The site on RelE, the toxin of a bacterial addiction module, posed a problem of mixed chemistry. Acidic, basic and nonpolar side chains share a surface made mostly of loops and strands, so a binder had to cover nonpolar patches without burying charges unpaired.

Target sequence: MTWSVTLAWKVELTDTAKKQLAKLDKTQAQRITKYLRRVMMLEDPRDAGKALTGNFRTYWRYRVGDYRVICELRDDELVIVAVMIGHRSEVYE

Starting nanobody: QVQLQESGGGLVQPGGSLRLSCAASGFTFRYYTMNWVRQAPGEGREWVSSISSYGDRIYYADSVKGRFTIARDNVKNTLYLLMDSLKSDDTAVYYCARGVGIFRGLVSASISWGQGTQVTVSS

Here is the predicted structure of the unmutated complex.
């Protein structure tokens, strides 16, 4: 007998990410939130985006047009924490 | 392809210690929370411990807290379980597992399991 369980990820934003999202025009903010809703429906959110690895911390980066959403993926809580949202020129440099 | 290979099990007396290892390959080990899960004869699988990808969040089942220590080496792609003060109730096959939601009791076809290593605690 095979059982299948659908994992339900939640998206949370840090105060920093909320402020960054609020600065975007309405159309871009809607594109980003719509993208994150699709990511939270994945069984593993690592199936989209790309690893952004520092010396001691690994974040996950999602690309939405010219914008980047930097997330911490907490498998133990089933939570995607958006920690930074910004234009590609600001996030990469 | 994900491969997980446990080792270090054996026969030990109550109060004894063992160190389990799990060699991981076929995926980028440092990106994933890793888990130990055990199964006693005739029982369902029981979550034992989890460690986050960075190692900054560590969780233990109440039955093993204070006696077991989970660790990982992201350079060697190896997961460890140091088991001290072993009891007969710890007798089980111990599995290394990669997957999301394991410590909340979620079971999914996407969970990758090792073959297991037998730990037997008897006097």
């Amino acid at each position: 007998m095979t059982w299948s369980v659908t994992l339900a990820w939640k998206v949370e934003l840090t105060d920093t990410a909320k402020k960054q999202l609020a600065k975007l025009d309405k159309t871009q903010a809607q594109r980003i939130t719509k993208y994150l809703r699709r990511v939270m429906m994945l069984e593993d959110p690592r199936d989209a985006g790309k690893a952004l690895t520092g010396n001691f911390r690994t974040y996950w980066r999602y690309r939405v047009g010219d914008y980047r959403v930097i997330c911490e993926l907490r498998d133990d809580e089933l939570v995607i924490v958006a920690v930074m949202i910004g234009h590609r020129s600001e996030v990469y440099e | 392809q994900v491969q997980l290979q446990e080792s270090g099990g054996g026969l030990v007396q109550p109060g004894g210690s063992l160190r389990l290892s799990c060699a991981a390959s076929g995926f980028t080990f440092r990106y994933y929370t890793m888990n130990w899960v055990r199964q006693a004869p005739g029982e369902g699988r029981e979550w034992v411990s989890s460690i986050s990808s960075y190692g900054d969040r560590i969780y233990y089942a109440d039955s093993v807290k204070g006696r077991f220590t989970i660790a990982r080496d992201n350079v060697k792609n190896t997961l460890y379980l140091l088991m001290d003060s072993l009891k007969s109730d710890d007798t089980a096959v111990y599995y290394c597992a990669r997957g999301v939601g394991i410590f909340r009791g979620l079971v999914s076809a996407s969970i990758s399991w090792g073959q297991g290593t037998q730990v037997t605690v008897s006097s």

Every structure and binding outcome here was predicted, and none was measured. Numbering is sequential along each chain, not by an antibody scheme. Each round was compared with the template, the best design up to that point.

## Round 1

Asparagine in place of Tyr32 (CDR1) and arginine in place of Tyr54 (CDR2) were modeled together, and appeared to impair binding. Neither the starting design nor this variant could be placed reliably on RelE, so no contacts explained the loss.

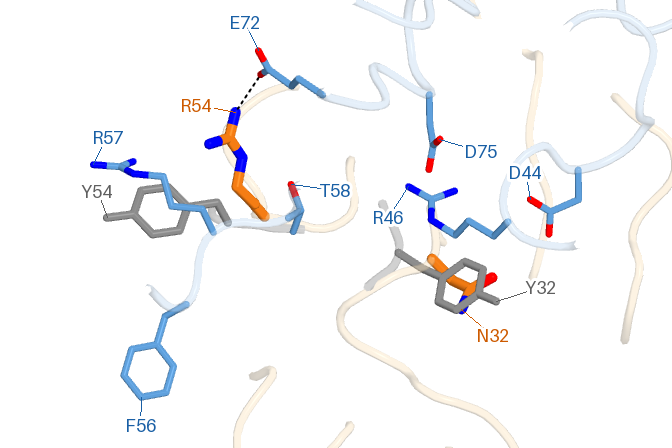
Arginine in place of Tyr54 and asparagine in place of Tyr32, with target Asp44, Arg46 and Arg57 (old side chains gray, new orange, target blue). In every panel, a dashed line is a polar contact in that particular model; only those that persist from model to model count as bonds in the text.

## Round 2

With serine in place of Tyr32 and methionine in place of Val100 (CDR3), predicted affinity probably sank below the template's. The binding geometry remained uncertain.

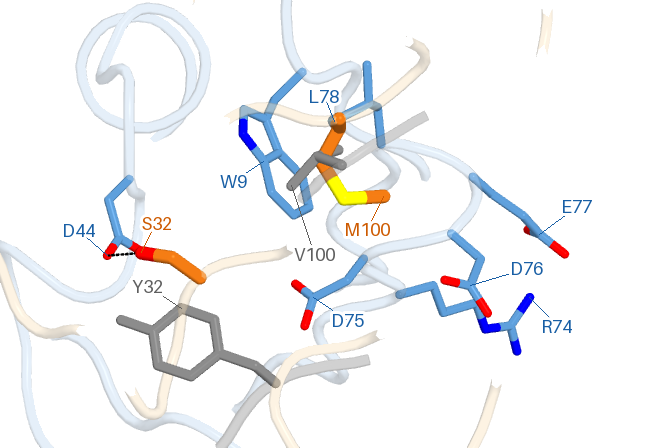
Methionine in place of Val100 and serine in place of Tyr32, with target Trp9, Asp44 and Asp75.

## Round 3

Tyrosine in place of the binder's Arg57 (CDR2): a worse binder, by prediction. The lost positive charge may have mattered, but no dependable structure showed how.

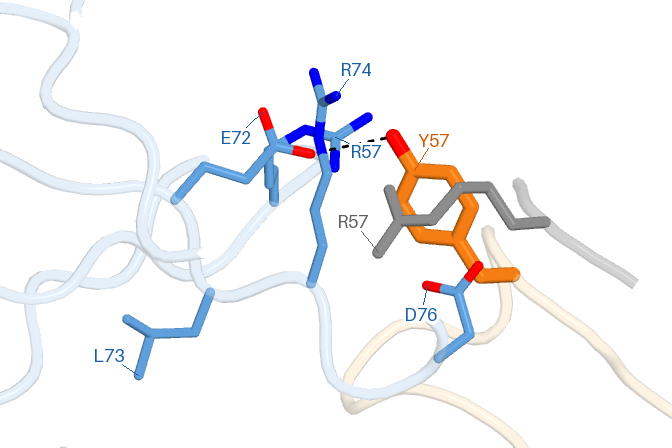
Tyrosine in place of binder Arg57, with target Glu72, Arg74 and Asp76.

## Round 4

With tryptophan in place of Tyr31 (CDR1) and arginine in place of Leu106 (CDR3), computed affinity was seemingly higher than the template's. The complex became well defined. Trp31 lay against target Ala51, Thr58 and Trp60, a patch suited to a broad ring, and made a backbone hydrogen bond to target Arg46. Arg106 found no consistent partner, though this round could not separate the two contributions. The variant became the template.

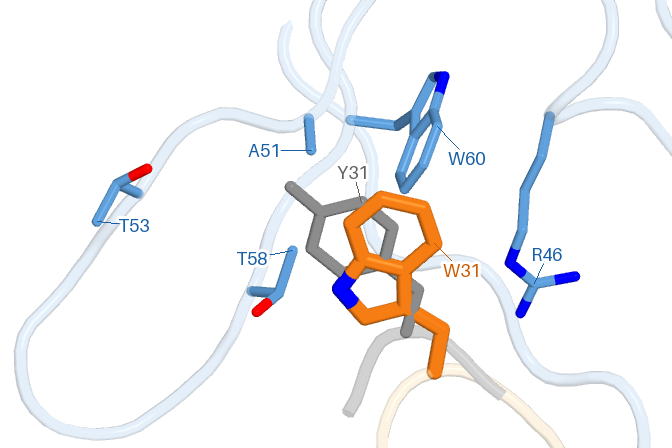
Tryptophan in place of Tyr31, with target Arg46, Ala51, Thr58 and Trp60.

## Round 5

Introduced into CDR3, lysine in place of Arg104 and tyrosine in place of Ser108 were neutral for predicted binding. Arg104 had grazed target Asp76 and Glu77, while lysine held no lasting contact. Ser108 had brushed target Ser4, Val5 and Leu7, and tyrosine brushed only Val5. Little was apparently at stake, and the template stood.

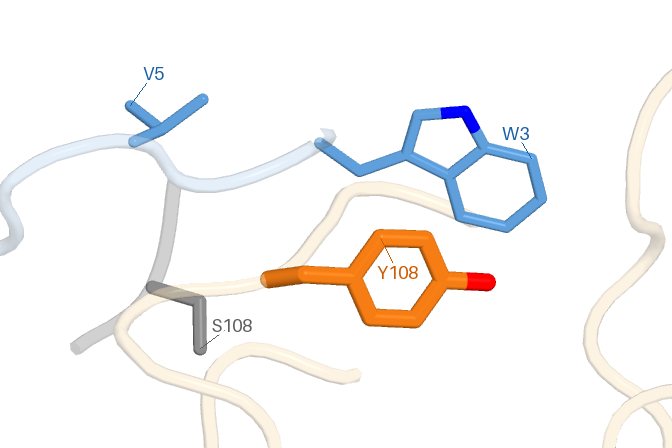
Tyrosine in place of Ser108, with target Trp3 and Val5.

## Round 6

Modeled next were tyrosine in place of Trp31 and arginine in place of Phe103 (CDR3), which appeared to leave binding unaffected. Tyr31 kept tryptophan's partners. Arg103 hydrogen-bonded to the backbone of target Asp76, which phenylalanine had only skimmed. Other hydrogen bonds formed, but binder Asp56 approached the like-charged target Glu72. Gains and losses may have canceled, and neither substitution was kept.

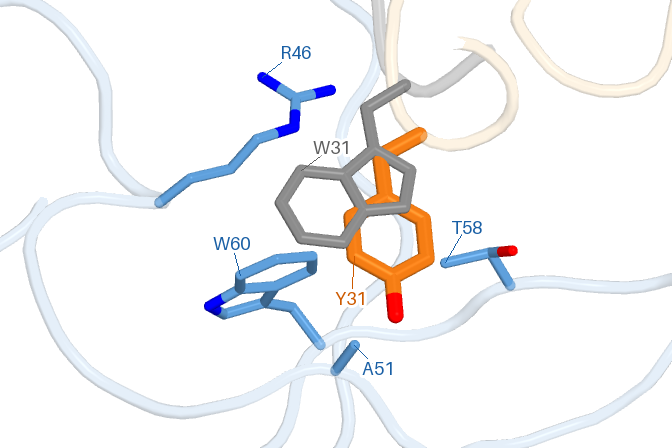
Tyrosine in place of Trp31, with target Ala51, Thr58 and Trp60.

## Round 7

With lysine in place of Tyr32 and methionine in place of Ile111 (CDR3), modeled affinity probably fell below the template's. Tyr32 had hydrogen-bonded to target Asp44 and rested on target Arg46, whereas Ile111 had no regular partner. The variant's placement was uncertain, but lysine beside that arginine was a plausible liability.

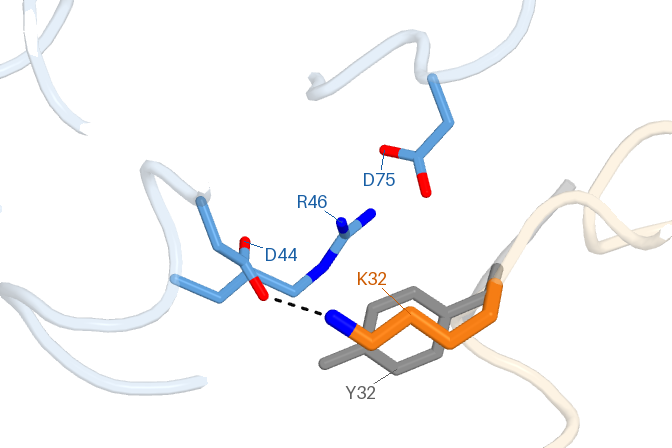
Lysine in place of Tyr32, with target Asp44, Arg46 and Asp75.

## Round 8

Arginine in place of Ser52 (CDR2): a weaker predicted binder. Serine had scarcely reached target Asp76, while arginine formed salt bridges with target Glu72, Asp76 and Glu77. However, it also pressed against the positive target Arg74, and binder Arg57 lost its packing on Arg74 and Asp76. Repulsion and crowding may have outweighed the new bridges.

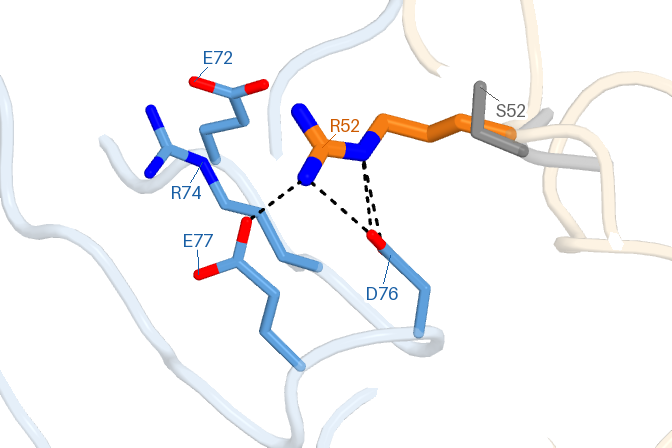
Arginine in place of Ser52, with target Glu72, Arg74, Asp76 and Glu77.

## Round 9

With serine in place of Asp56 (CDR2) and lysine in place of Phe103, predicted affinity was seemingly far lower than the template's. No reliable complex emerged. Asp56 had formed a salt bridge with target Arg57, while Phe103 had hardly engaged, so the lost bridge was the likelier cause, though it was not tested alone.

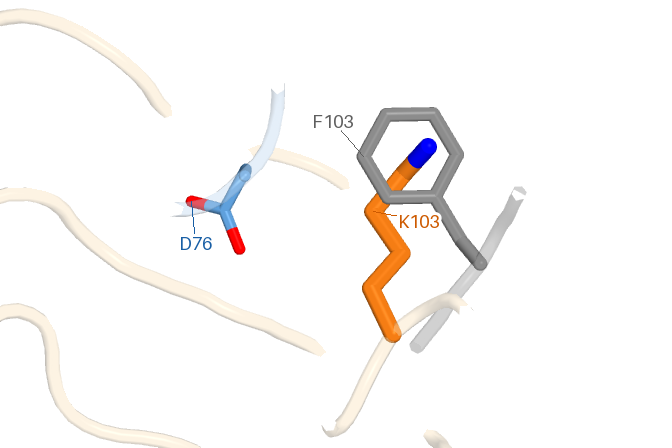
Lysine in place of Phe103, with target Asp76.

## Round 10

Introduced together, aspartate in place of Ser52 and asparagine in place of Ser108 were a large setback for predicted binding. Both serines had made only glancing contacts, yet the variant had no trustworthy pose. Aspartate may have repelled the nearby target Asp76.

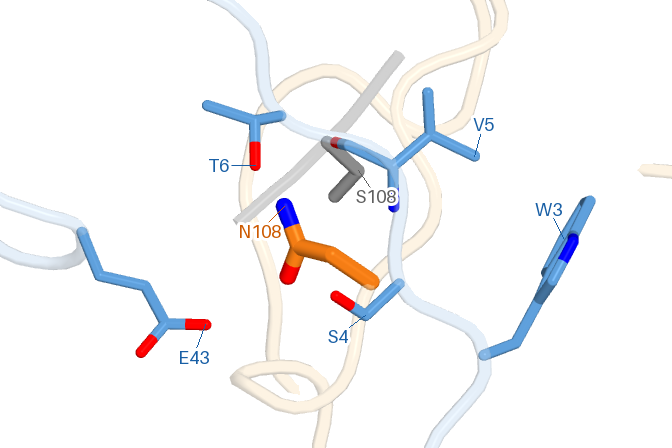
Asparagine in place of Ser108, laid onto the template's pose, with target Ser4, Val5 and Glu43.

## Round 11

Glutamine in place of the binder's Arg57 was modeled alone, and appeared to impair binding severely. Arginine had formed a salt bridge with target Asp76 and packed against it and target Arg74, despite the latter's like charge. The glutamine variant could not be placed with confidence. Since tyrosine had also fared worse here, the positive charge probably mattered.

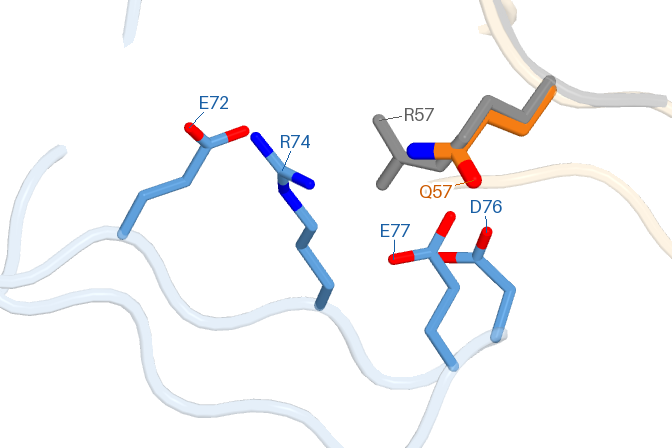
Glutamine in place of binder Arg57, laid onto the template's pose, with target Arg74 and Asp76.

## Round 12

With lysine in place of Tyr32 and glutamine in place of Ala109 (CDR3), computed affinity probably sank far below the template's. The pose became uncertain. Ala109 had lightly touched target Val5 and Glu43, so a longer side chain may have added crowding to the loss of Tyr32's contacts.

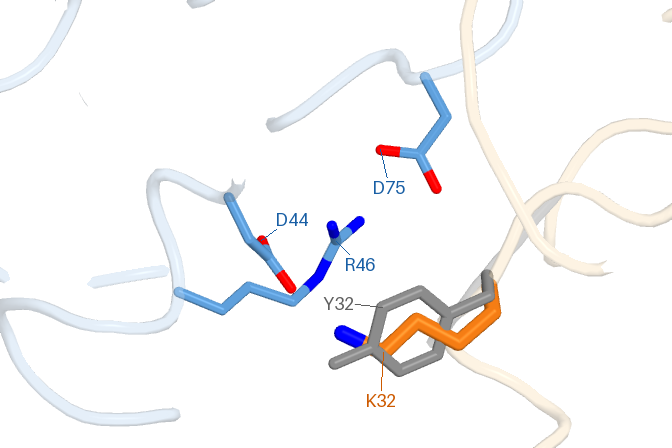
Lysine in place of Tyr32, laid onto the template's pose, with target Asp44 and Arg46.

## Round 13

Lysine in place of Arg104, alone: no appreciable change in predicted binding. Faint contacts with target Asp76 and Glu77 gave way to packing against target Leu7 and Glu77. Either long, positive side chain seemed to serve, and arginine stayed.

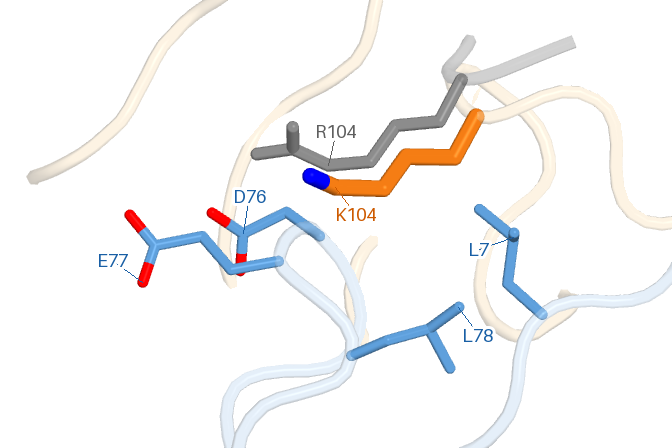
Lysine in place of Arg104, with target Leu7, Asp76 and Glu77.

## Round 14

With only arginine in place of Phe103, predicted affinity was seemingly higher than the template's. A marginal contact with target Asp76 became a hydrogen bond to its backbone. Binder Tyr59 and Arg104 gained hydrogen bonds to target Glu77, and binder Gly101 paired backbones with target Asp75. Arginine apparently settled CDR3 against this acidic loop, and it was carried forward. Its failure to help alongside Tyr31 in round 6 suggested that tryptophan was the better ring there.

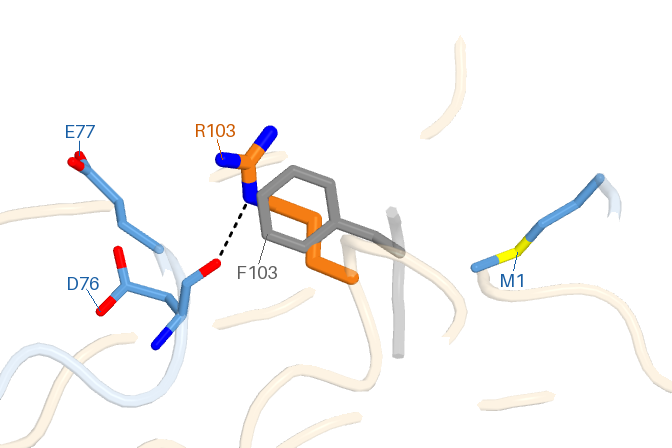
Arginine in place of Phe103, with target Met1, Asp76 and Glu77.

## Round 15

Introduced into this template, isoleucine in place of Arg104 and glycine in place of Ala109 were a setback for modeled binding. Isoleucine lay against target Glu77 and Leu78 but lacked arginine's hydrogen bond to the Glu77 backbone. Glycine grazed target Thr6 and Glu43, where alanine had made no stable contact. Binder Trp31 also lost its contact with target Thr58. Lost polar bonding or a more flexible loop could have been responsible.

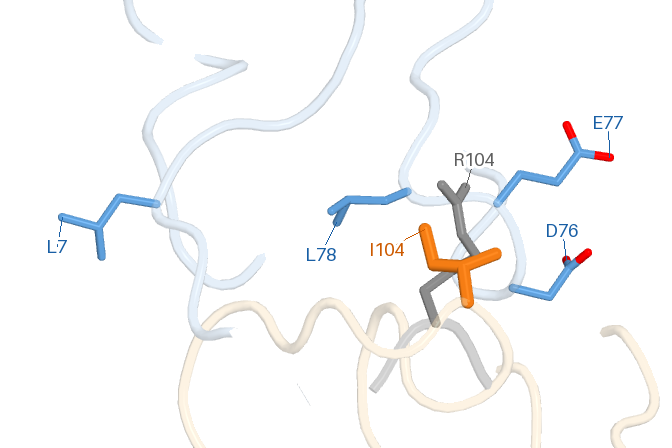
Isoleucine in place of Arg104, with target Glu77 and Leu78.

## Round 16

Tryptophan in place of Val100 and lysine in place of Ser110, both in CDR3, were modeled together and appeared to enhance binding. Valine had contacted target Trp9, Asp75 and Leu78. The larger ring kept the first two, left Leu78 and reached target Glu43 and Asp44. Lys110 retained serine's packing on Glu43 without its hydrogen bond. Broader coverage and complementary charge may have outweighed the hydrogen bonds to target Asp76 lost by binder Thr33 and Arg103. Both substitutions were kept, their separate effects unknown.

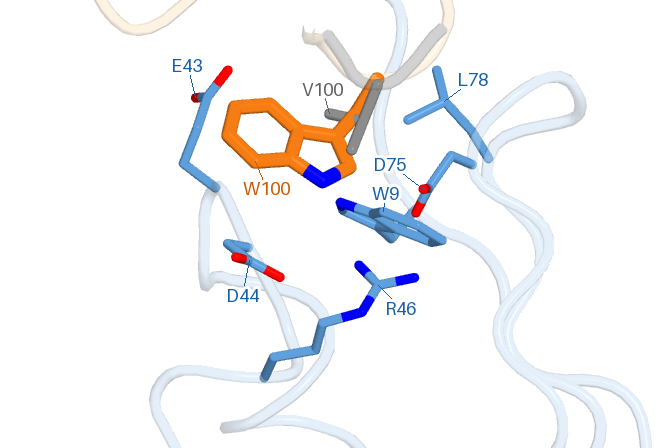
Tryptophan in place of Val100, with target Trp9, Glu43, Asp44 and Asp75.

## What the predictions favored

The best design carried Trp31, Trp100, Arg103, Arg106 and Lys110. It ranked far above the start in predicted binding, with a confidently modeled interface.

Final sequence: QVQLQESGGGLVQPGGSLRLSCAASGFTFRWYTMNWVRQAPGEGREWVSSISSYGDRIYYADSVKGRFTIARDNVKNTLYLLMDSLKSDDTAVYYCARGWGIRRGRVSAKISWGQGTQVTVSS

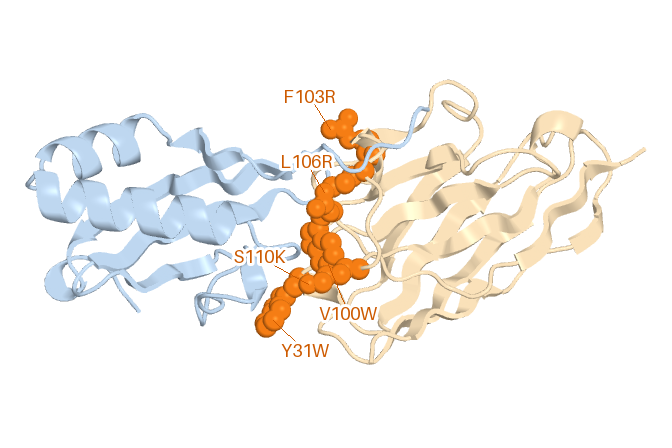
The whole final complex, with the target pale blue, the binder pale orange and side chains that differ from the start as orange spheres.

The predictions favored aromatic residues in CDR1: tryptophan at 31 against target Ala51, Thr58 and Trp60, and tyrosine at 32 beside target Asp44 and Arg46. They also favored matched charges, with binder Arg57 and Arg103 both forming salt bridges to target Asp76, and binder Asp56 to target Arg57. Tryptophan at 100 and lysine at 110 were supported as a pair. In the final model, binder Arg106 bridged to target Glu43, while binder Gly101 paired backbones with target Asp75, as binder Gly105 and Val107 did with target Ser4.

The clearest things to avoid were a neutral residue at binder position 57 and arginine at 52, where a small, uncharged serine fared best. Replacing binder Tyr32 or Asp56, or placing isoleucine at 104, was also disfavored, though only ever alongside another substitution.